# Editing a nanobody against an HMA domain-containing protein

Our target is an HMA domain-containing protein from Sulfolobus acidocaldarius: MDEFNKKEINNELRVMRFQVFDVECGNCVYKIKRALATLPDVVDINITPDFDNSKAVVILRYKGNLDKREIEEILKEISEESPYHEYKAVWES

Our starting nanobody, numbered sequentially along its chain, is: QVQLQESGGGLVQAGGSLRLSCAASGRITSRFAFGWFRQAPGKEREFVAAIKWSGGRTNYADSVKGRFTISRDNAKNTVYLQMNSLKPEDTAVYYCAAVDFSDNTDYFDYWGQGTQVTVSS

Computed backbone of the complex, before any changes:
Amino acid sequence: MDEFNKKEINNELRVMRFQVFDVECGNCVYKIKRALATLPDVVDINITPDFDNSKAVVILRYKGNLDKREIEEILKEISEESPYHEYKAVWES
Amino acid sequence: QVQLQESGGGLVQAGGSLRLSCAASGRITSRFAFGWFRQAPGKEREFVAAIKWSGGRTNYADSVKGRFTISRDNAKNTVYLQMNSLKPEDTAVYYCAAVDFSDNTDYFDYWGQGTQVTVSS
Repeated sequence: MDEFNKKEINNELRVMRFQVFDVECGNCVYKIKRALATLPDVVDINITPDFDNSKAVVILRYKGNLDKREIEEILKEISEESPYHEYKAVWES
Repeated sequence: QVQLQESGGGLVQAGGSLRLSCAASGRITSRFAFGWFRQAPGKEREFVAAIKWSGGRTNYADSVKGRFTISRDNAKNTVYLQMNSLKPEDTAVYYCAAVDFSDNTDYFDYWGQGTQVTVSS
């Protein structure tokens, strides 16, 4: 049984780690970072690119609740603005 | 520097087919992408199709999906646009464009002079 203190999770820093594919340049990294920064309660965004493999590792630090679907939706939105990029998240289990 | 030269434009009847070519001169690396854009008189330039030089993944505007196919020939440094089931609304000047992702950019920096495609009813 969880303590009532654990139900106040909006003050606890959480971490979400995933890969984003089709990341090929610094401007890709910039666009993804700006888009992720619009999500509520995100505190820090670290993106480590691997351009040779067209991907990046993203580490989000956030408070409160963040749904993976919100990440996927925002990546879809910036992909629709690009004539050649289709950014897709891949989740590590 | 990369220079692009389109060819293969012309006059074609509706329902017909046409193949455009884009010859690239200069050094093409694995981190290039190529695209086709078109501009009809009095309209904004619009995206048609793109292809990544390495791996060959393609992307298409909704208006041309199923009718147009972009492809490349790495040995000839050439990109193609096969246009089938052409419609009068496909009439435009078609431009080849390229981006080098190694320049830390994701917008097209290199442009050809354009080739006219006219589709008659």

Every structure and every effect on binding here comes from computation, not experiment.

## 1. Binder positions 50, 57 and 107

Ala50Arg/Arg57Lys/Tyr107Phe probably impairs binding. In CDR2, Ala50 grazes target Pro83, and Arg57 forms salt bridges with target Asp22 and Glu86. In CDR3, Tyr107 hydrogen-bonds through its backbone to target Tyr84. The variant has no reliable placement, so we cannot single out a culprit.

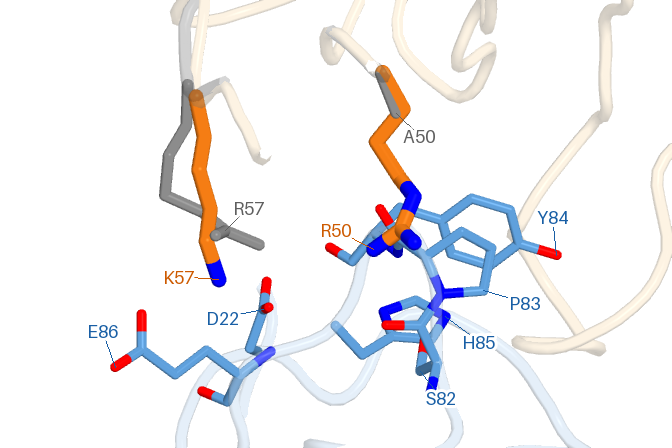
Arg57Lys and Ala50Arg on the earlier pose near target Asp22, Pro83 and Glu86, with old side chains gray, new ones orange and target residues blue. Throughout, dashed lines are the polar contacts of just the one model drawn; the description keeps to bonds found in a majority of the models.

## 2. Binder positions 31, 33 and 57

Arg31Lys/Ala33Met/Arg57Val presumably makes the binder inferior to the working design, still our starting sequence. In CDR1, Arg31 hydrogen-bonds to the target's Glu24 backbone and rests against its Phe51, while Ala33 brushes its Tyr84. Methionine adds bulk and valine removes Arg57's charge, but the pose is too uncertain to show which matters.

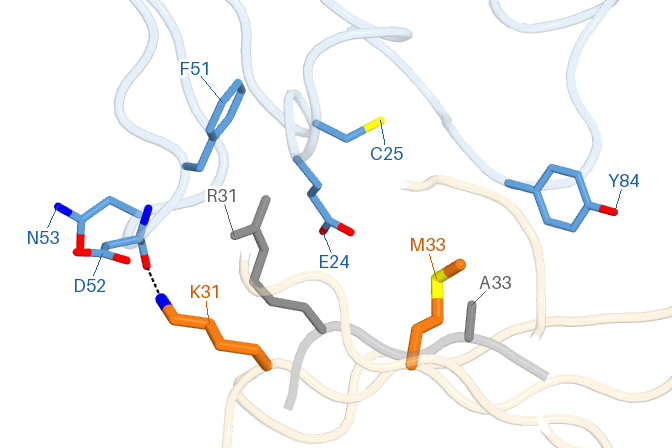
Arg31Lys and Ala33Met near target Glu24, Phe51 and Tyr84.

## 3. Binder positions 31, 105 and 107

Arg31Asp/Thr105Leu/Tyr107Asn is predicted to yield a looser binder. Thr105, in CDR3, only skims target Cys25 and Asn27. Aspartate at 31 might be repelled by target Glu24, though we have no dependable pose and cannot separate the edits.

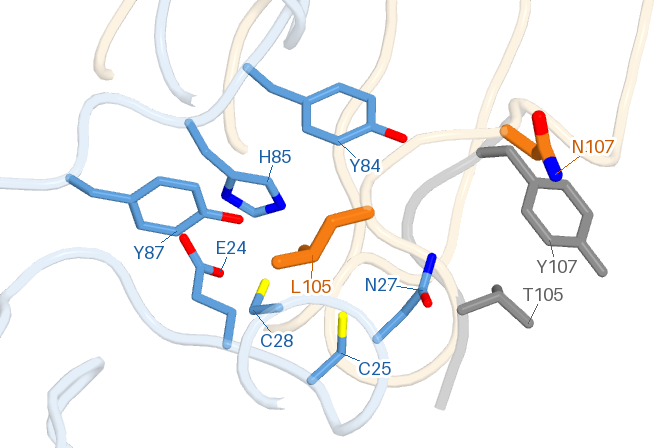
Thr105Leu and Tyr107Asn on the earlier pose near target Cys25, Asn27 and Tyr84.

## 4. Binder positions 106 and 108

Introducing Asp106Trp/Phe108Ile is expected to impair binding. In CDR3, Asp106 forms a salt bridge with target Lys31 and a hydrogen bond with target Asn27, both in a helix. Phe108 lies against target Pro83 and Tyr84. Tryptophan cannot replace that charge pairing, which may be why no clear pose emerges.

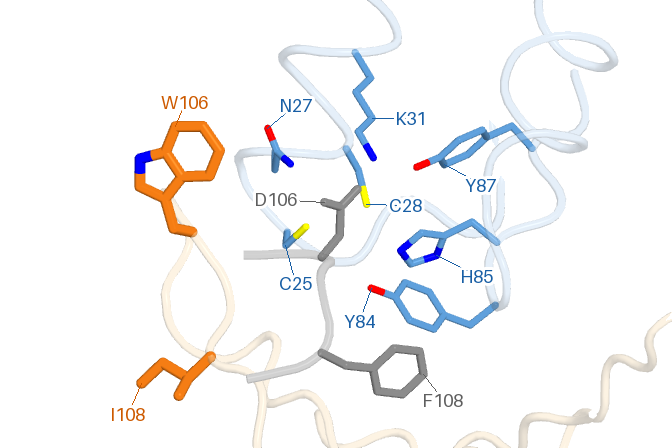
Asp106Trp and Phe108Ile on the earlier pose near target Asn27, Lys31 and Tyr84.

## 5. Binder position 101

Phe101Trp probably weakens binding. This CDR3 phenylalanine nestles against the target's loop residues Glu24, Tyr84 and His85. With tryptophan the placement becomes uncertain, suggesting that the larger ring does not fit.

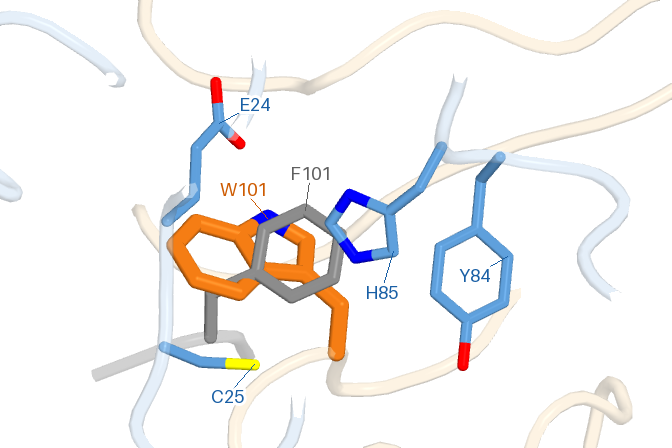
Phe101Trp near target Glu24, Tyr84 and His85.

## 6. Binder position 106

Asp106Gln presumably leaves us with a poorer binder than the working design. Glutamine can still hydrogen-bond, but it is longer and neutral, and the pose is unresolved. We can infer that a short, acidic side chain suits target Lys31 and Asn27.

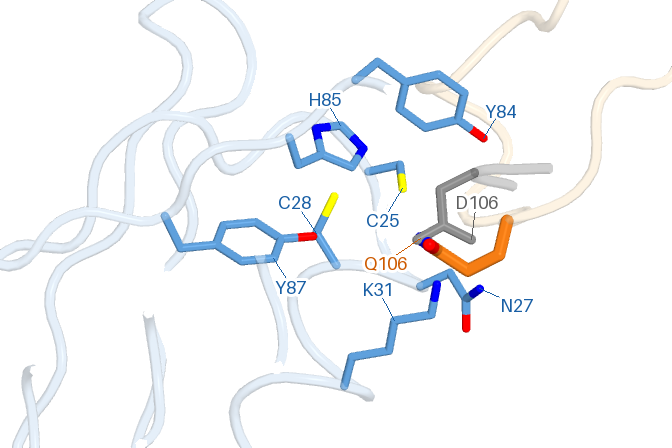
Asp106Gln on the earlier pose near target Asn27 and Lys31.

## 7. Binder positions 101 and 108

Phe101Met/Phe108Thr is predicted to yield a tighter binder, and becomes our working design. Methionine keeps the packing against target Glu24, Tyr84 and His85. Threonine trades Phe108's packing for a hydrogen bond to target Tyr84.

The binder's framework Phe37 now meets target Pro83 and Tyr84, and its Ala50 meets Tyr84, while its Lys52, Arg57 and Asn59 lose some contact with that loop. Perhaps the smaller threonine lets the loop settle differently, but the edits share the credit.

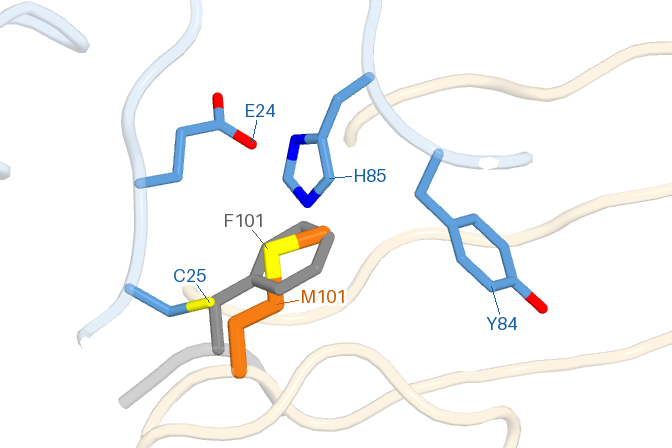
Phe101Met near target Glu24, Tyr84 and His85.

## 8. Binder position 35

Introducing Gly35Leu is expected to impair binding severely. This CDR1 glycine just touches target Tyr84, and with leucine no convincing pose remains. The absence of a side chain likely leaves room for the target's ring.

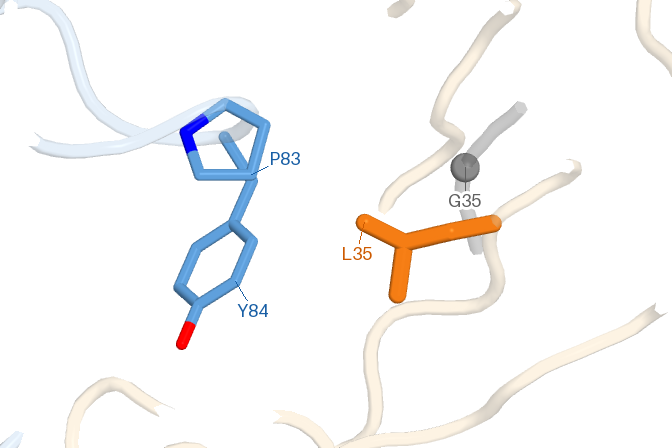
Gly35Leu near target Pro83 and Tyr84.

## 9. Binder positions 34, 104 and 107

Phe34Tyr/Asn104Gln/Tyr107Leu probably damages binding badly. CDR3's Asn104 hydrogen-bonds to the backbone of target Gly26 and Asn27. CDR1's Phe34 only grazes target Tyr84, as Tyr107 does target Asn27. Longer glutamine might upset the hydrogen bonding, but without a trustworthy pose the cause stays open.

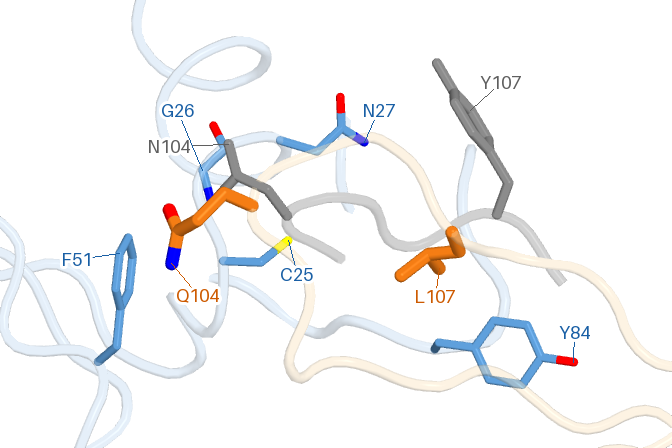
Asn104Gln and Tyr107Leu near target Gly26, Asn27 and Tyr84.

## 10. Binder position 59

Asn59Lys presumably makes the binder superior to the working design, so we carry it forward. The CDR2 asparagine hydrogen-bonds to the backbone of target Pro83. Lysine instead reaches the backbone of target Ser79, Ser82 and His85, and leans against His85. Its long, positively charged side chain seems well suited to the carbonyl oxygens where a helix gives way to a loop.

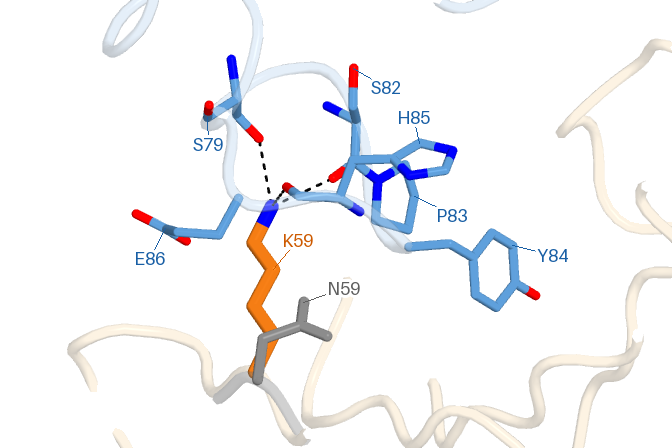
Asn59Lys near target Ser79, Ser82, Pro83 and His85.

## 11. Binder positions 50, 52 and 97

Ala50Val/Lys52Arg/Ala97Pro is predicted to yield a much looser binder. Valine still packs against target Tyr84, which CDR3's position 97 only brushes either way. In CDR2, arginine keeps Lys52's salt bridges to target Asp22 and Glu24, but loses its packing on Glu24 and its hydrogen bond to the Tyr84 backbone. Binder Ala33 also leaves Tyr84. Keeping the charge apparently is not enough here, though any of the edits could be responsible.

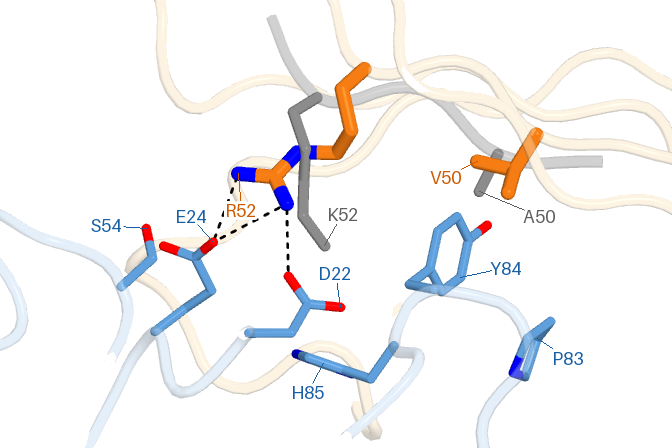
Lys52Arg and Ala50Val near target Asp22, Glu24 and Tyr84.

## 12. Binder positions 104 and 109

Introducing Asn104Asp/Asp109Ser has essentially no predicted effect on binding, so the working design stays. Aspartate keeps the hydrogen bond to target Gly26 and packs against it, but the backbone bond to target Asn27 goes, as does binder Asp106's bond to target His85. Position 109, in CDR3, has no persistent contact either way.

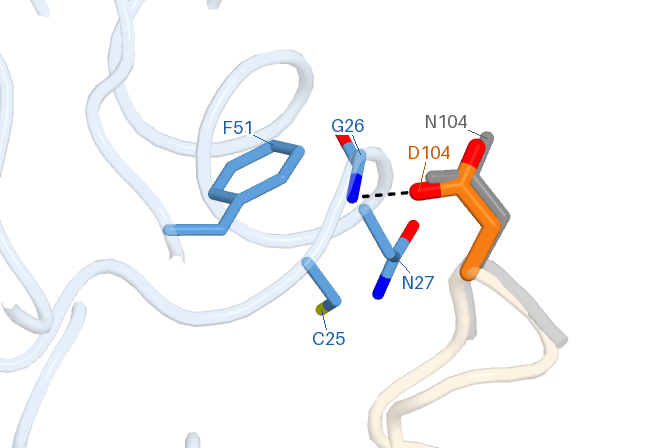
Asn104Asp near target Gly26 and Asn27.

## 13. Binder positions 35 and 108

Gly35Leu/Thr108Val probably impairs binding sharply, and leaves no credible pose. Valine lacks threonine's hydroxyl for hydrogen bonding to target Tyr84. However, Gly35Leu alone already gives a large predicted loss, so we learn little about valine.

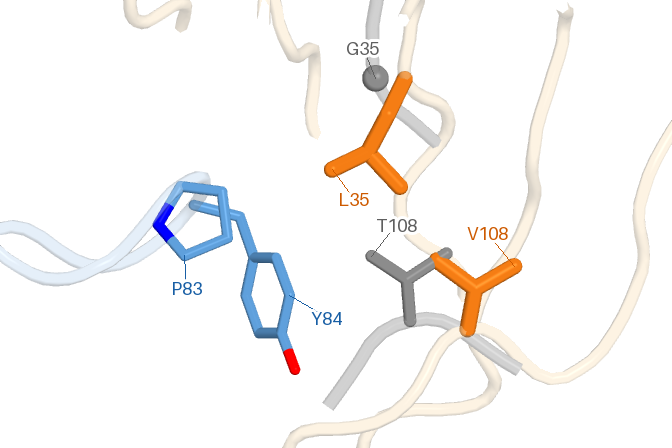
Gly35Leu and Thr108Val near target Pro83 and Tyr84.

## 14. Binder position 104

Asn104Asp alone presumably leaves the binder on par with the working design, and is not kept. The hydrogen bonds to the backbone of target Gly26 and Asn27 both survive. Aspartate has nearly asparagine's shape, and its charge seems to matter little here.

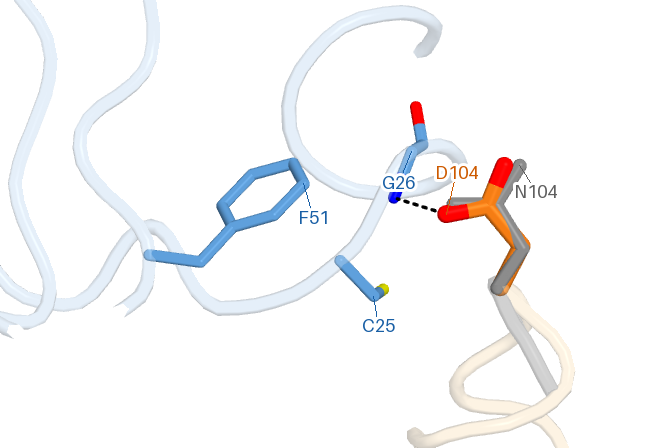
Asn104Asp near target Cys25, Gly26 and Phe51.

## 15. Binder positions 52 and 104

Lys52Pro/Asn104Asp is predicted to yield a far looser binder. Asn104Asp alone is about neutral, and it still bonds to target Gly26, so suspicion falls on proline. It hardly reaches target Asp22, Glu24 or Tyr84, giving up lysine's salt bridges and hydrogen bond. Binder Arg57 also loses target Asp22, and binder Ala33 loses target Tyr84.

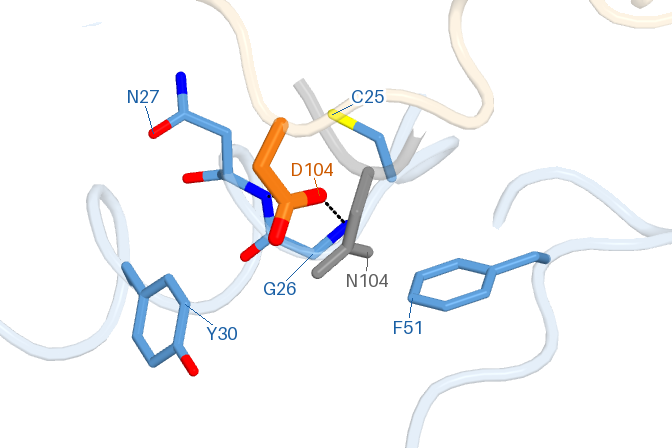
Asn104Asp near target Gly26 and Asn27.

## 16. Binder positions 57, 101 and 109

Introducing Arg57Ala/Met101Phe/Asp109Ser is expected to improve binding, and this variant becomes the working design. Restored phenylalanine packs against target Glu24, Tyr84 and His85, whereas methionine by now reaches only Glu24 and His85. Alanine gives up Arg57's salt bridge to target Asp22, and Ser109 stays out of steady contact. Fuller packing could explain the gain, but no edit is isolated.

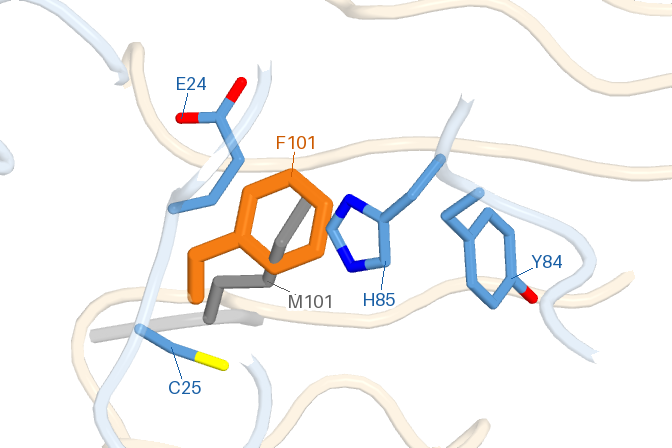
Met101Phe near target Glu24, Tyr84 and His85.

## 17. Binder position 101

Phe101Thr probably impairs binding. Threonine adds a hydrogen bond to target Glu24 but no longer reaches target Tyr84 or His85, and binder Lys59 stops packing against His85 too. A small polar side chain seems a poor exchange for the ring's nonpolar surface.

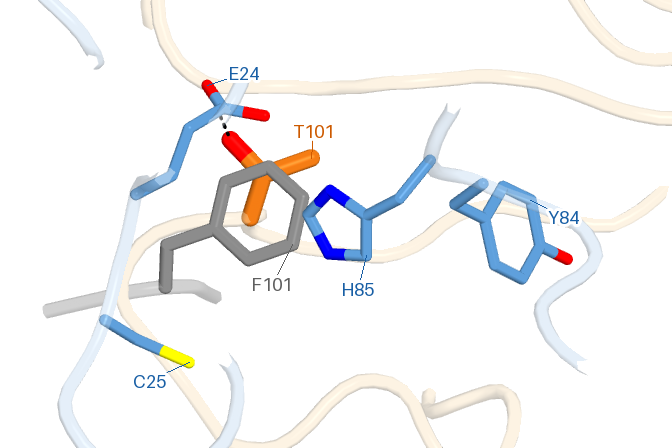
Phe101Thr near target Glu24, Tyr84 and His85.

## What this target wants

Our best design is variant 16, which differs from the start by Arg57Ala/Asn59Lys/Phe108Thr/Asp109Ser. It is predicted to bind far better, with a confidently modelled interface.

Its sequence is: QVQLQESGGGLVQAGGSLRLSCAASGRITSRFAFGWFRQAPGKEREFVAAIKWSGGATKYADSVKGRFTISRDNAKNTVYLQMNSLKPEDTAVYYCAAVDFSDNTDYTSYWGQGTQVTVSS

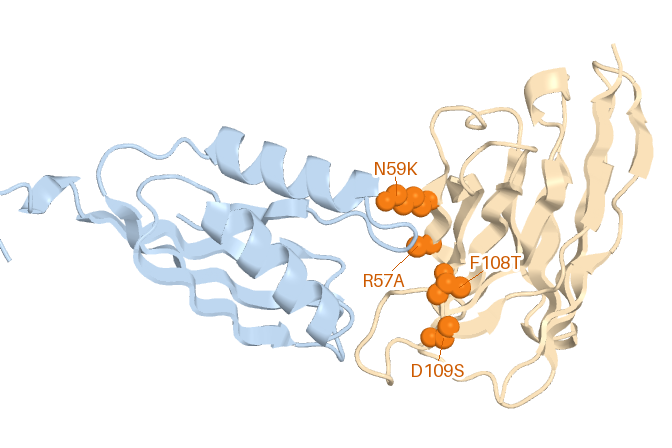
The final complex, with the target pale blue, the binder pale orange and side chains that differ from the start as orange spheres.

The predictions favor a close, mostly nonpolar cradle for target Pro83 and Tyr84. The binder's framework Phe37 and Phe47 meet the proline, while its Ala33, Ala50, Val99 and Phe101 surround the tyrosine. Position 101 appears to want a medium-sized hydrophobic side chain, and position 35 the space that glycine leaves. Threonine at 108 offers the tyrosine a hydrogen bond, though it is never tested alone.

Around this cradle, the predictions favor well-placed polar groups. Binder Lys52 pairs with target Asp22 and Glu24, and binder Asp106 with target Lys31. Binder Lys59 bonds to the target's Ser79, Ser82 and His85 backbone, and in the final model also pairs with its Glu86. Binder Arg31 holds the target's Glu24 backbone, and either asparagine or aspartate at 104 serves its Gly26. The charge at binder position 57 appears dispensable.

The predictions argue against bulk at binder position 35, proline at 52, tryptophan or threonine at 101, and giving up the aspartate at 106.